# An antibody Fv meets an RCK domain, one mutation after another

The target is an RCK C-terminal domain-containing protein from a Candidatus Bathyarchaeota archaeon.

Target sequence: MVLRDIEPHPVLNLAIKAAEETVAQACVTEGSPLVGKTLKEARVQDNTGMWVQVIKRGGKTLRPKGDSRIQNGDVLIASGYSKGVESFKKLASPEQTCQIEE

Starting antibody Fv: VH: EVQLVQSGAEVKKPGASVKVSCEASGYTFYRHYINWVRQATGQGPEWMGWMLLILDLTGYAQKFQGRVTLTGDTSISTAYMELSSLRSEDTAVYYCAREKREFFSGYDSAFDLWGRGTLVTVSS VL: DIVMTQSPSILSASVGDRVTITCRASQTIDDDLAWYQQKPAEAPKLLIYKVDELQSGVPSRFSGSGSGTEFTLTISSLQPDDFGIYYCQQSYSEEWNFGQGTKVEIK

Predicted complex (target, then binder):
């Protein structure tokens, strides 16, 4: 699966970078420990410093809650601290089977 | 002063389109989702959709899918709602509303700031 | 679609009365419920979010309770400023429906 990388609106990038904040996306693959967990159970923010803000699933853009259950094939769009991006991506796709489309 | 200032009342004919603006001031506009809600006289509010300006993402209520378009202009802290193929049933006050939730903080989705509303009247 | 049903539709009360408004969801919405007050010719104003969290600046005589499918808004001692229409709203699903409203009017 190939996903486009996501970027904040260009005029806003400088303010986001100054705050050491970022937006990242990751696909959830079958081997991910996230599959079948709610966002509360997964503790993504506690473990990575990233908040899952949007889930893309089956062509829909979903606004998740803490009780939202993560599924294989989900694309998670998260915001948070830049230093959390790599751990966030590894949590969603530990076997690196997902590609991001430009 | 924290506020949402909406454009003025509109009178339209059936089949036309209307574009309502919502200008934010006094807070970090791009960090919040903006929602649109309409209310016909004597009825409860009706949610139309949300927009997250920082990522140019939108979600629409199924009832309005295909007729409503939400856009924004970060340079002037303004959100827009355009409703096409207007019918008499679209006569209502249209509100923009800010979600309490900030994009980077994970707050709840309730609407803690509202514009004063824009009356759109559709009549032949 | 989640249907939000409020009761009563109209509530006549006097200053000082304890007032309770009920909101029922057609399916569970967990704690994703907010309450709004709307006065004539004004936009709705947020009172309570997440069932029981009081919005900043809202008097403590307002309180909320409930879970799952049944929720209540209580005004412990009704004041003149509290007459108006009250709406609940769910944000659990992809369709963020409001209730039909409860009008609180002077007896």
């Amino acid at each position: 699966m190939v996903l486009r990388d996501i970027e904040p609106h260009p005029v806003l990038n400088l303010a986001i970078k100054a705050a050491e904040e970022t937006v990242a996306q990751a696909c959830v693959t079958e081997g991910s420990p996230l599959v079948g967990k709610t966002l509360k159970e997964a503790r993504v923010q506690d473990n990575t410093g990233m908040w899952v803000q949007v889930i893309k699933r089956g062509g829909k853009t979903l606004r998740p809650k803490g009780d939202s259950r993560i599924q294989n094939g989900d694309v998670l769009i998260a915001s948070g601290y830049s230093k959390g991006v790599e751990s966030f991506k590894k949590l969603a796709s530990p076997e690196q089977t997902c590609q991001i489309e430009e | 002063e924290v506020q949402l200032v909406q454009s003025g009342a509109e009178v339209k004919k059936p089949g036309a389109s209307v574009k309502v603006s919502c200008e934010a001031s006094g807070y970090t506009f791009y960090r919040h989702y903006i929602n649109w809600v309409r209310q016909a006289t004597g009825q409860g509010p009706e949610w139309m959709g949300w927009m997250l300006l920082i990522l140019d993402l939108t979600g629409y209520a199924q009832k309005f899918q295909g007729r409503v378009t939400l856009t924004g202009d970060t340079s002037i802290s303004t959100a827009y709602m355009e409703l096409s193929s207007l019918r008499s049933e679209d006569t209502a006050v249209y509100y923009c509303a800010r979600e309490k939730r900030e994009f980077f903080s994970g707050y709840d989705s309730a609407f803690d700031l509202w514009g004063r509303g824009t009356l759109v009247t559709v009549s032949s | 679609d989640i249907v939000m049903t409020q009761s009563p539709s109209i509530l006549s009360a006097s200053v000082g009365d304890r007032v309770t408004i009920t909101c029922r969801a057609s399916q569970t919405i967990d704690d994703d419920l907010a309450w709004y007050q709307q006065k004539p010719a004004e936009a709705p104003k947020l009172l309570i979010y997440k069932v029981d969290e009081l919005q900043s600046g809202v008097p403590s005589r307002f309180s909320g309770s409930g879970s799952g499918t049944e929720f209540t808004l209580t005004i412990s001692s009704l004041q003149p400023d509290d007459f108006g229409i009250y709406y609940c709203q769910q944000s659990y699903s992809e369709e963020w429906n409001f209730g039909q409203g409860t009008k609180v009017e002077i007896k």

Antibody residues carry the prefix H: or L: for the heavy or light chain, and target residues have none. Numbering runs sequentially along each chain.

The site spans a helix bearing L12 and I16, strands that include E21, V23, W51, Q53 and S79, and loops carrying I6, P8, H9 and the charged R63, K65 and D67. Every structure and outcome here is a computed prediction, with no experiment behind it. Each candidate is made from the best design so far, the working design, and compared with it.

## Around R63 and the charged loop

The first candidate is H:W50N, in CDR-H2, where the tryptophan lies against T61 and R63. Computed binding goes down, and the starting design stays. The mutant cannot be placed reliably on the target, so its contacts are unknown. A small amide probably cannot replace the broad ring as a surface for the arginine.

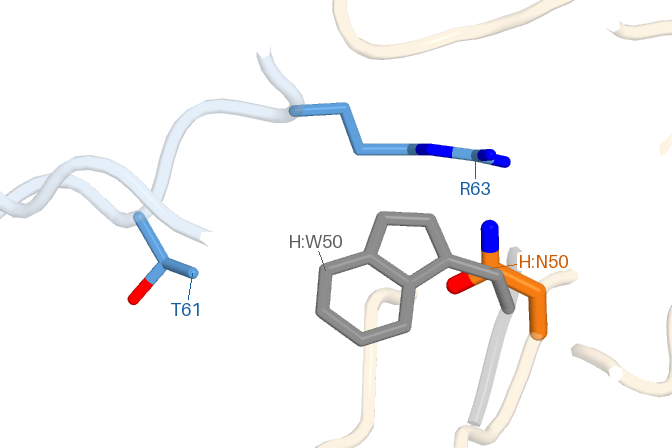
H:W50N beside T61 and R63, with the old side chain in gray, the new one in orange and target residues in blue. Dashes in these pictures mark polar contacts in a single prediction; a bond that most other predictions lack is treated as absent in the text.

H:Y107P/L:Y92K changes both CDR3 loops. H:Y107 has no stable contact with the target, and L:Y92 only grazes K65. Computed binding goes up, making this the working design. The proline rests against W51, and the lysine forms a salt bridge with D67. Elsewhere, H:F104 reaches V23, and new hydrogen bonds join the H:S105 backbone to Q53 and L:E94 to the R63 backbone. Both mutations seem to put idle positions to use, so neither can claim the gain alone.

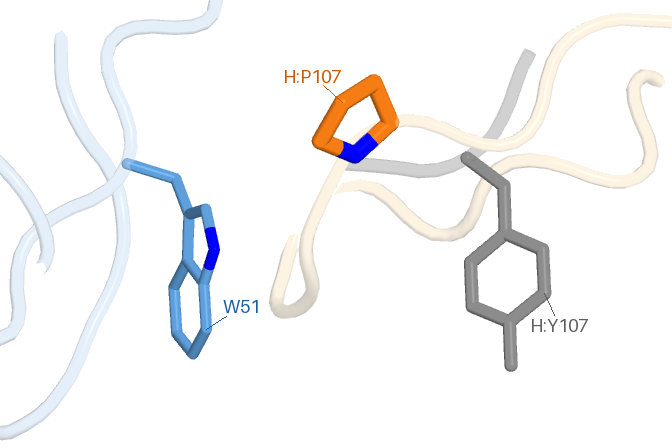
H:Y107P with the target's W51.

Next comes H:Y33G/L:D32T. The CDR-H1 tyrosine hydrogen-bonds to Q53 and leans on R63, while the CDR-L1 aspartate touches K65. Computed binding holds level, and the pair is not kept. Threonine still meets K65, but glycine makes no lasting contact, and L:E94 loses its hydrogen bond. H:L52 now touches R63, which may offset the missing ring.

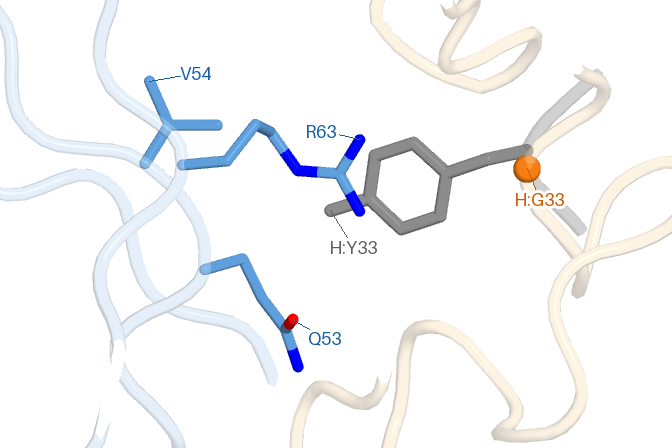
H:Y33G with the target's Q53, V54 and R63.

## The strands around Q53 and S79

In H:F104L/L:D30E, the original CDR-H3 phenylalanine sits among I16, E21, T22, V23 and S79, and the aspartate lies near the similarly negative D67. Computed binding falls sharply, so the working design stands. The antibody shifts on the target: H:L104 meets D46 instead, H:W50 leaves T61 and H:L55 leaves I6. Glutamate preserves the repulsion with D67. The lost ring is the likelier cause, since it appears to anchor the pose, but the two mutations are not separated.

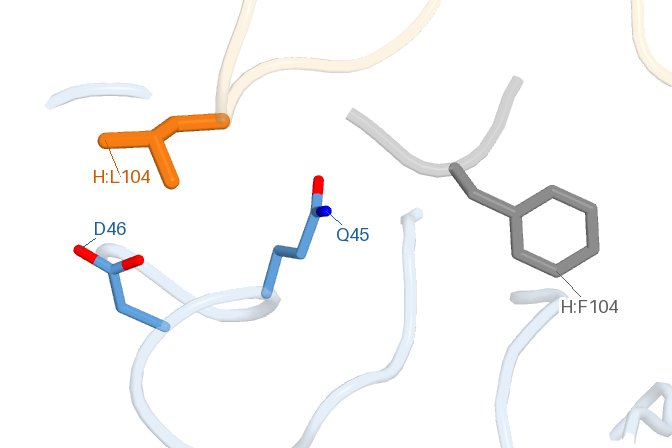
H:F104L with the target's Q45 and D46, the old binder laid onto the new pose.

One position earlier, H:F103I replaces a ring that touches V23, Q53 and S79, at a residue whose backbone hydrogen-bonds to Q53 and S79. This raises computed binding and is carried forward. Isoleucine gives up V23 but keeps the rest, and H:F104 gains G80. H:R101 no longer sits near the positive R63, although H:S105 loses its bond to Q53. The smaller, branched side chain may let the loop settle more comfortably around the same backbone bonds.

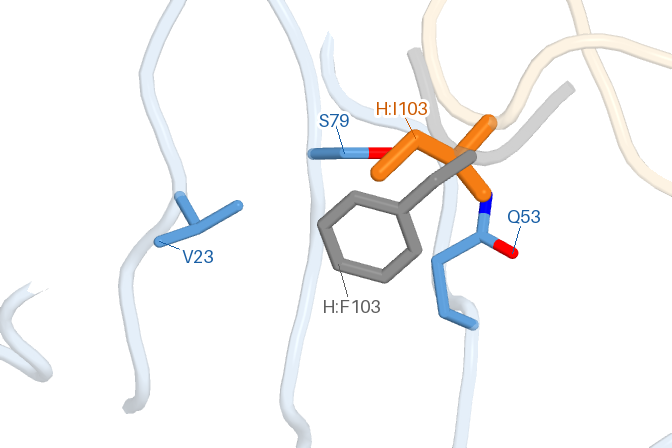
H:F103I with the target's V23, Q53 and S79.

H:Y33F/L:D30N takes the hydroxyl from the tyrosine that bonds to Q53 and touches R63, and neutralizes the aspartate beside D67. Computed binding rises, and both mutations join the working design. The phenylalanine fits against Q53, V54 and R63, while the asparagine hydrogen-bonds to D67. Turning a repulsion into a hydrogen bond is a plausible explanation, though the ring's fit may contribute too.

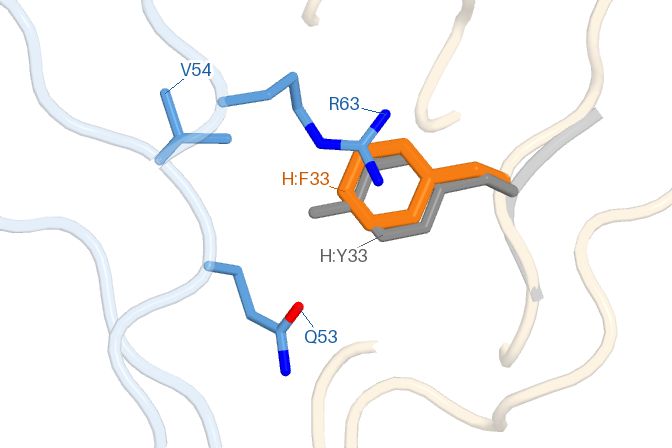
H:Y33F with the target's Q53, V54 and R63.

## The helix and the edges of the site

H:I54L/H:S105R alters an isoleucine nestled against P8, L12 and I16 and a serine that skims W51. There is no clear change in computed binding, and neither is adopted. Arginine forms a salt bridge with E21 and H:L55 picks up P8, but the new leucine misses I16. The gains and losses may cancel, or each may matter little.

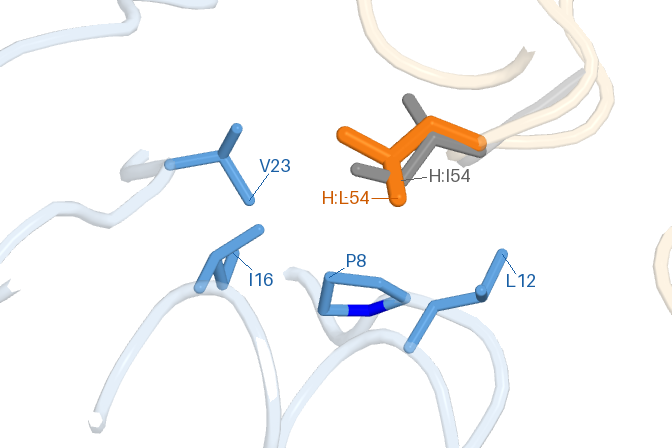
H:I54L with the target's P8, L12, I16 and V23.

The next candidate is H:L57V/L:E94Q. The leucine contacts V54 and I77, and the glutamate touches L62 and bonds to the R63 backbone. Computed binding stays about the same, leaving the working design in place. Glutamine keeps both interactions, suggesting that they need no charge. The shorter valine only brushes its neighbors, and H:Y30 comes off the helix. A new salt bridge from L:D32 to K65 and extra contacts from H:W50 and H:L55 may compensate.

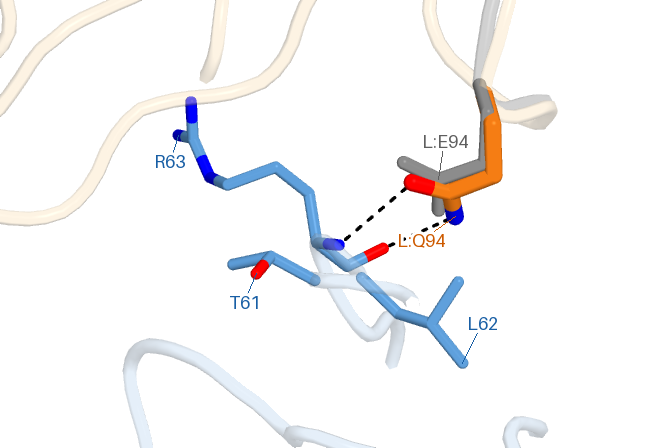
L:E94Q with the target's T61, L62 and R63.

H:E102S/H:S105R changes a glutamate with no regular partner and the serine at the fringe of W51. Computed binding is essentially unmoved, so the pair is set aside. H:S102 finds no partner either, and this time the arginine merely grazes W51 and Y81. Both side chains seem peripheral.

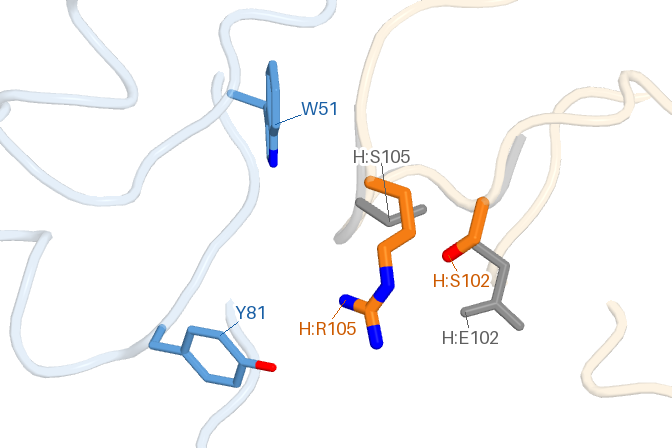
H:S105R and H:E102S with the target's W51 and Y81.

H:I54L/H:R101T revisits the isoleucine on P8, L12 and I16, along with an arginine that now lacks a stable contact. Again computed binding is level, and nothing is kept. Leucine loses I16 but makes a backbone-to-backbone hydrogen bond with H9, while threonine stays clear of the target. H:54 apparently accepts either aliphatic shape.

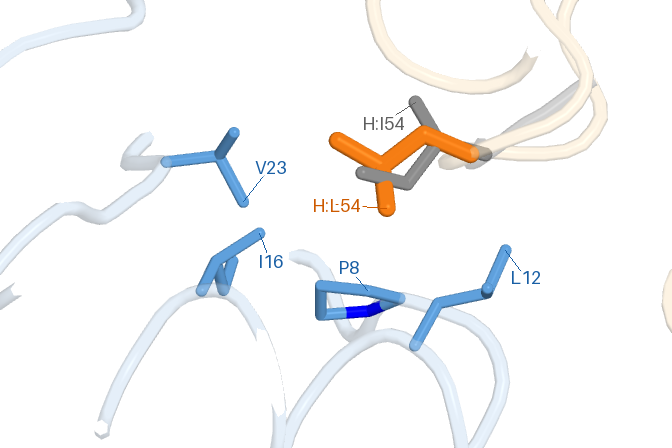
H:I54L beside the target's P8, L12, I16 and V23.

H:Y30R/L:W96Y replaces a tyrosine lying on L12 and I16 and a tryptophan flanking R63. Down goes computed binding, and the pair is dropped. L:Y96 hydrogen-bonds to R63, but H:R30 holds on to nothing, H:I54 loses P8 and I16, and H:L55 loses I6. A charged side chain probably suits the hydrophobic helix face poorly, though the smaller ring at R63 could also cost something.

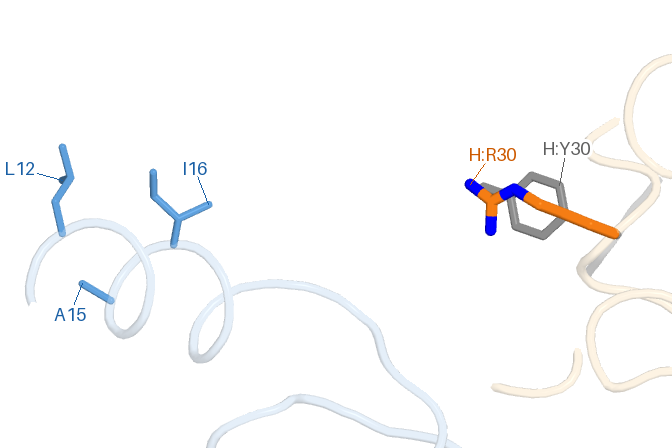
H:Y30R with the target's L12, A15 and I16.

H:S105R now appears alone, at the serine that skims W51. It makes no real difference to computed binding and is left out. The salt bridge with E21 forms again, so that contact alone is not enough. E21 has had a partner in H:R31 from the start, and an additional ion pair may barely repay the cost of shedding water.

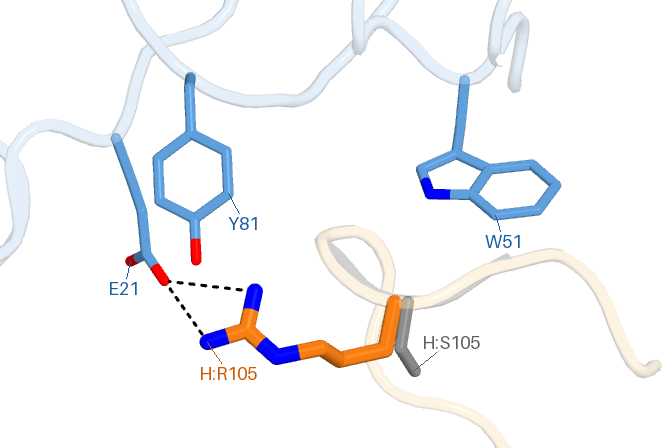
H:S105R with the target's E21, W51 and Y81.

## The hydrophobic surface around V23

H:F33Y/H:L55V restores the hydroxyl to the ring on Q53, V54 and R63, and shortens the leucine on I6 and V23. With computed binding about even, the working design is retained. Tyrosine trades its V54 contact for the hydrogen bond to Q53, and valine still reaches I6 and V23. This hints that L:D30N drove the earlier gain, although the accompanying H:L55V prevents a clean comparison.

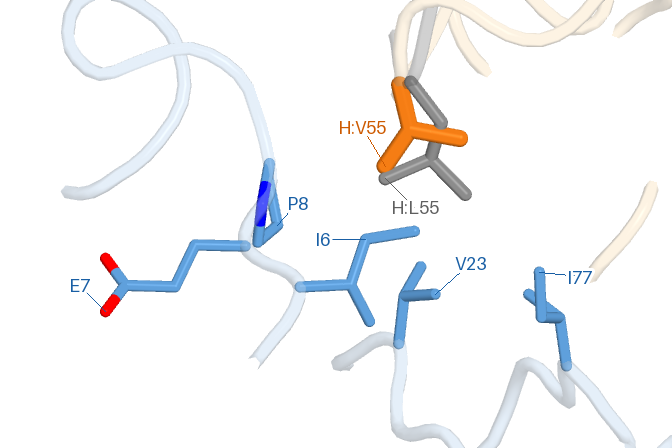
H:L55V with the target's I6, E7, P8, V23 and I77.

H:L55F/L:S91D enlarges that same leucine and changes a serine whose backbone bonds to K65. Computed binding drops, and both are discarded. Aspartate keeps the backbone bond and adds a salt bridge with K65. Phenylalanine swaps I6 for I77, while H:I54 loses P8 and the framework residue H:T74 loses H9. The bulky ring may push the antibody off this target loop, but a penalty for burying the aspartate is also possible.

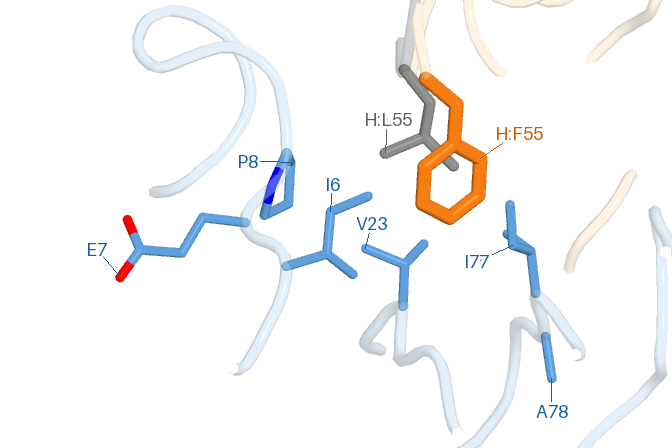
H:L55F with the target's I6, P8, V23 and I77.

H:L57V/H:F104Y shortens the leucine on V54 and I77 and adds a hydroxyl to the ring among I16, E21, T22, S79 and G80. The result is lower computed binding, and the pair is not adopted. Valine makes only glancing contact, and H:Y104, H:Y30 and H:I54 all lose I16. Because H:L57V was tolerated in another pairing, suspicion falls on the hydroxyl, which may fit poorly beside the hydrophobic helix.

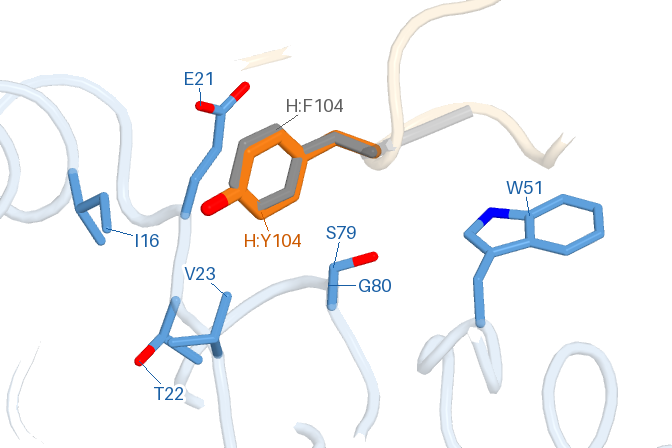
H:F104Y with the target's I16, E21, T22, S79 and G80.

## What this target asks of a binder

The best design overall carries H:Y33F/H:F103I/H:Y107P/L:D30N/L:Y92K. Its computed binding is far above that of the starting antibody, and its interface is predicted with confidence.

Final sequence: VH: EVQLVQSGAEVKKPGASVKVSCEASGYTFYRHFINWVRQATGQGPEWMGWMLLILDLTGYAQKFQGRVTLTGDTSISTAYMELSSLRSEDTAVYYCAREKREIFSGPDSAFDLWGRGTLVTVSS VL: DIVMTQSPSILSASVGDRVTITCRASQTINDDLAWYQQKPAEAPKLLIYKVDELQSGVPSRFSGSGSGTEFTLTISSLQPDDFGIYYCQQSKSEEWNFGQGTKVEIK

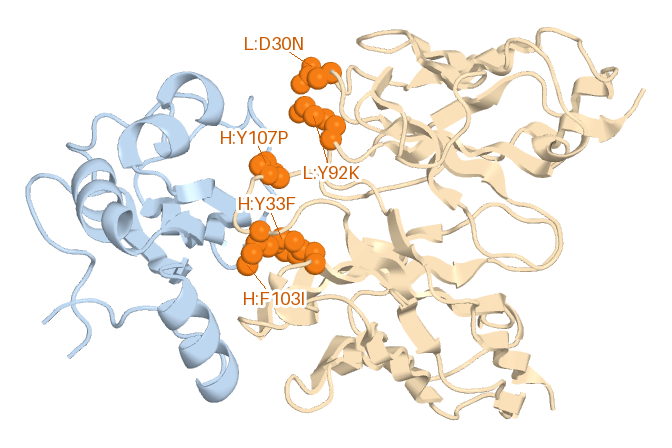
The final complex, with the target in pale blue, the binder in pale orange and side chains that differ from the start as orange spheres.

The predictions favor hydrophobic cover over the helix and neighboring strands: phenylalanine at H:104, tyrosine at H:30 and medium-sized aliphatic side chains at H:54, H:55 and H:57. At H:103, whose backbone bonds to Q53 and S79, isoleucine is preferred to phenylalanine, the only gain traced to a single mutation. Proline at H:107 extends the cover to W51.

Around R63, the favored design keeps the rings of H:W50, H:F33 and L:W96, with H:E99 supplying the opposite charge, although the ring at H:33 appears dispensable. K65 takes a backbone hydrogen bond from L:S91, and D67 is best met by positive or neutral polar partners such as L:K92 and L:N30.

The predictions argue against asparagine at H:50 and, less directly because the mutations came in pairs, against replacing H:F104, putting charge at H:30, adding bulk at H:55 or leaving an acid beside D67. Extra salt bridges to E21 or K65 bring no clear gain in computed binding and look like a poor trade for a close hydrophobic fit.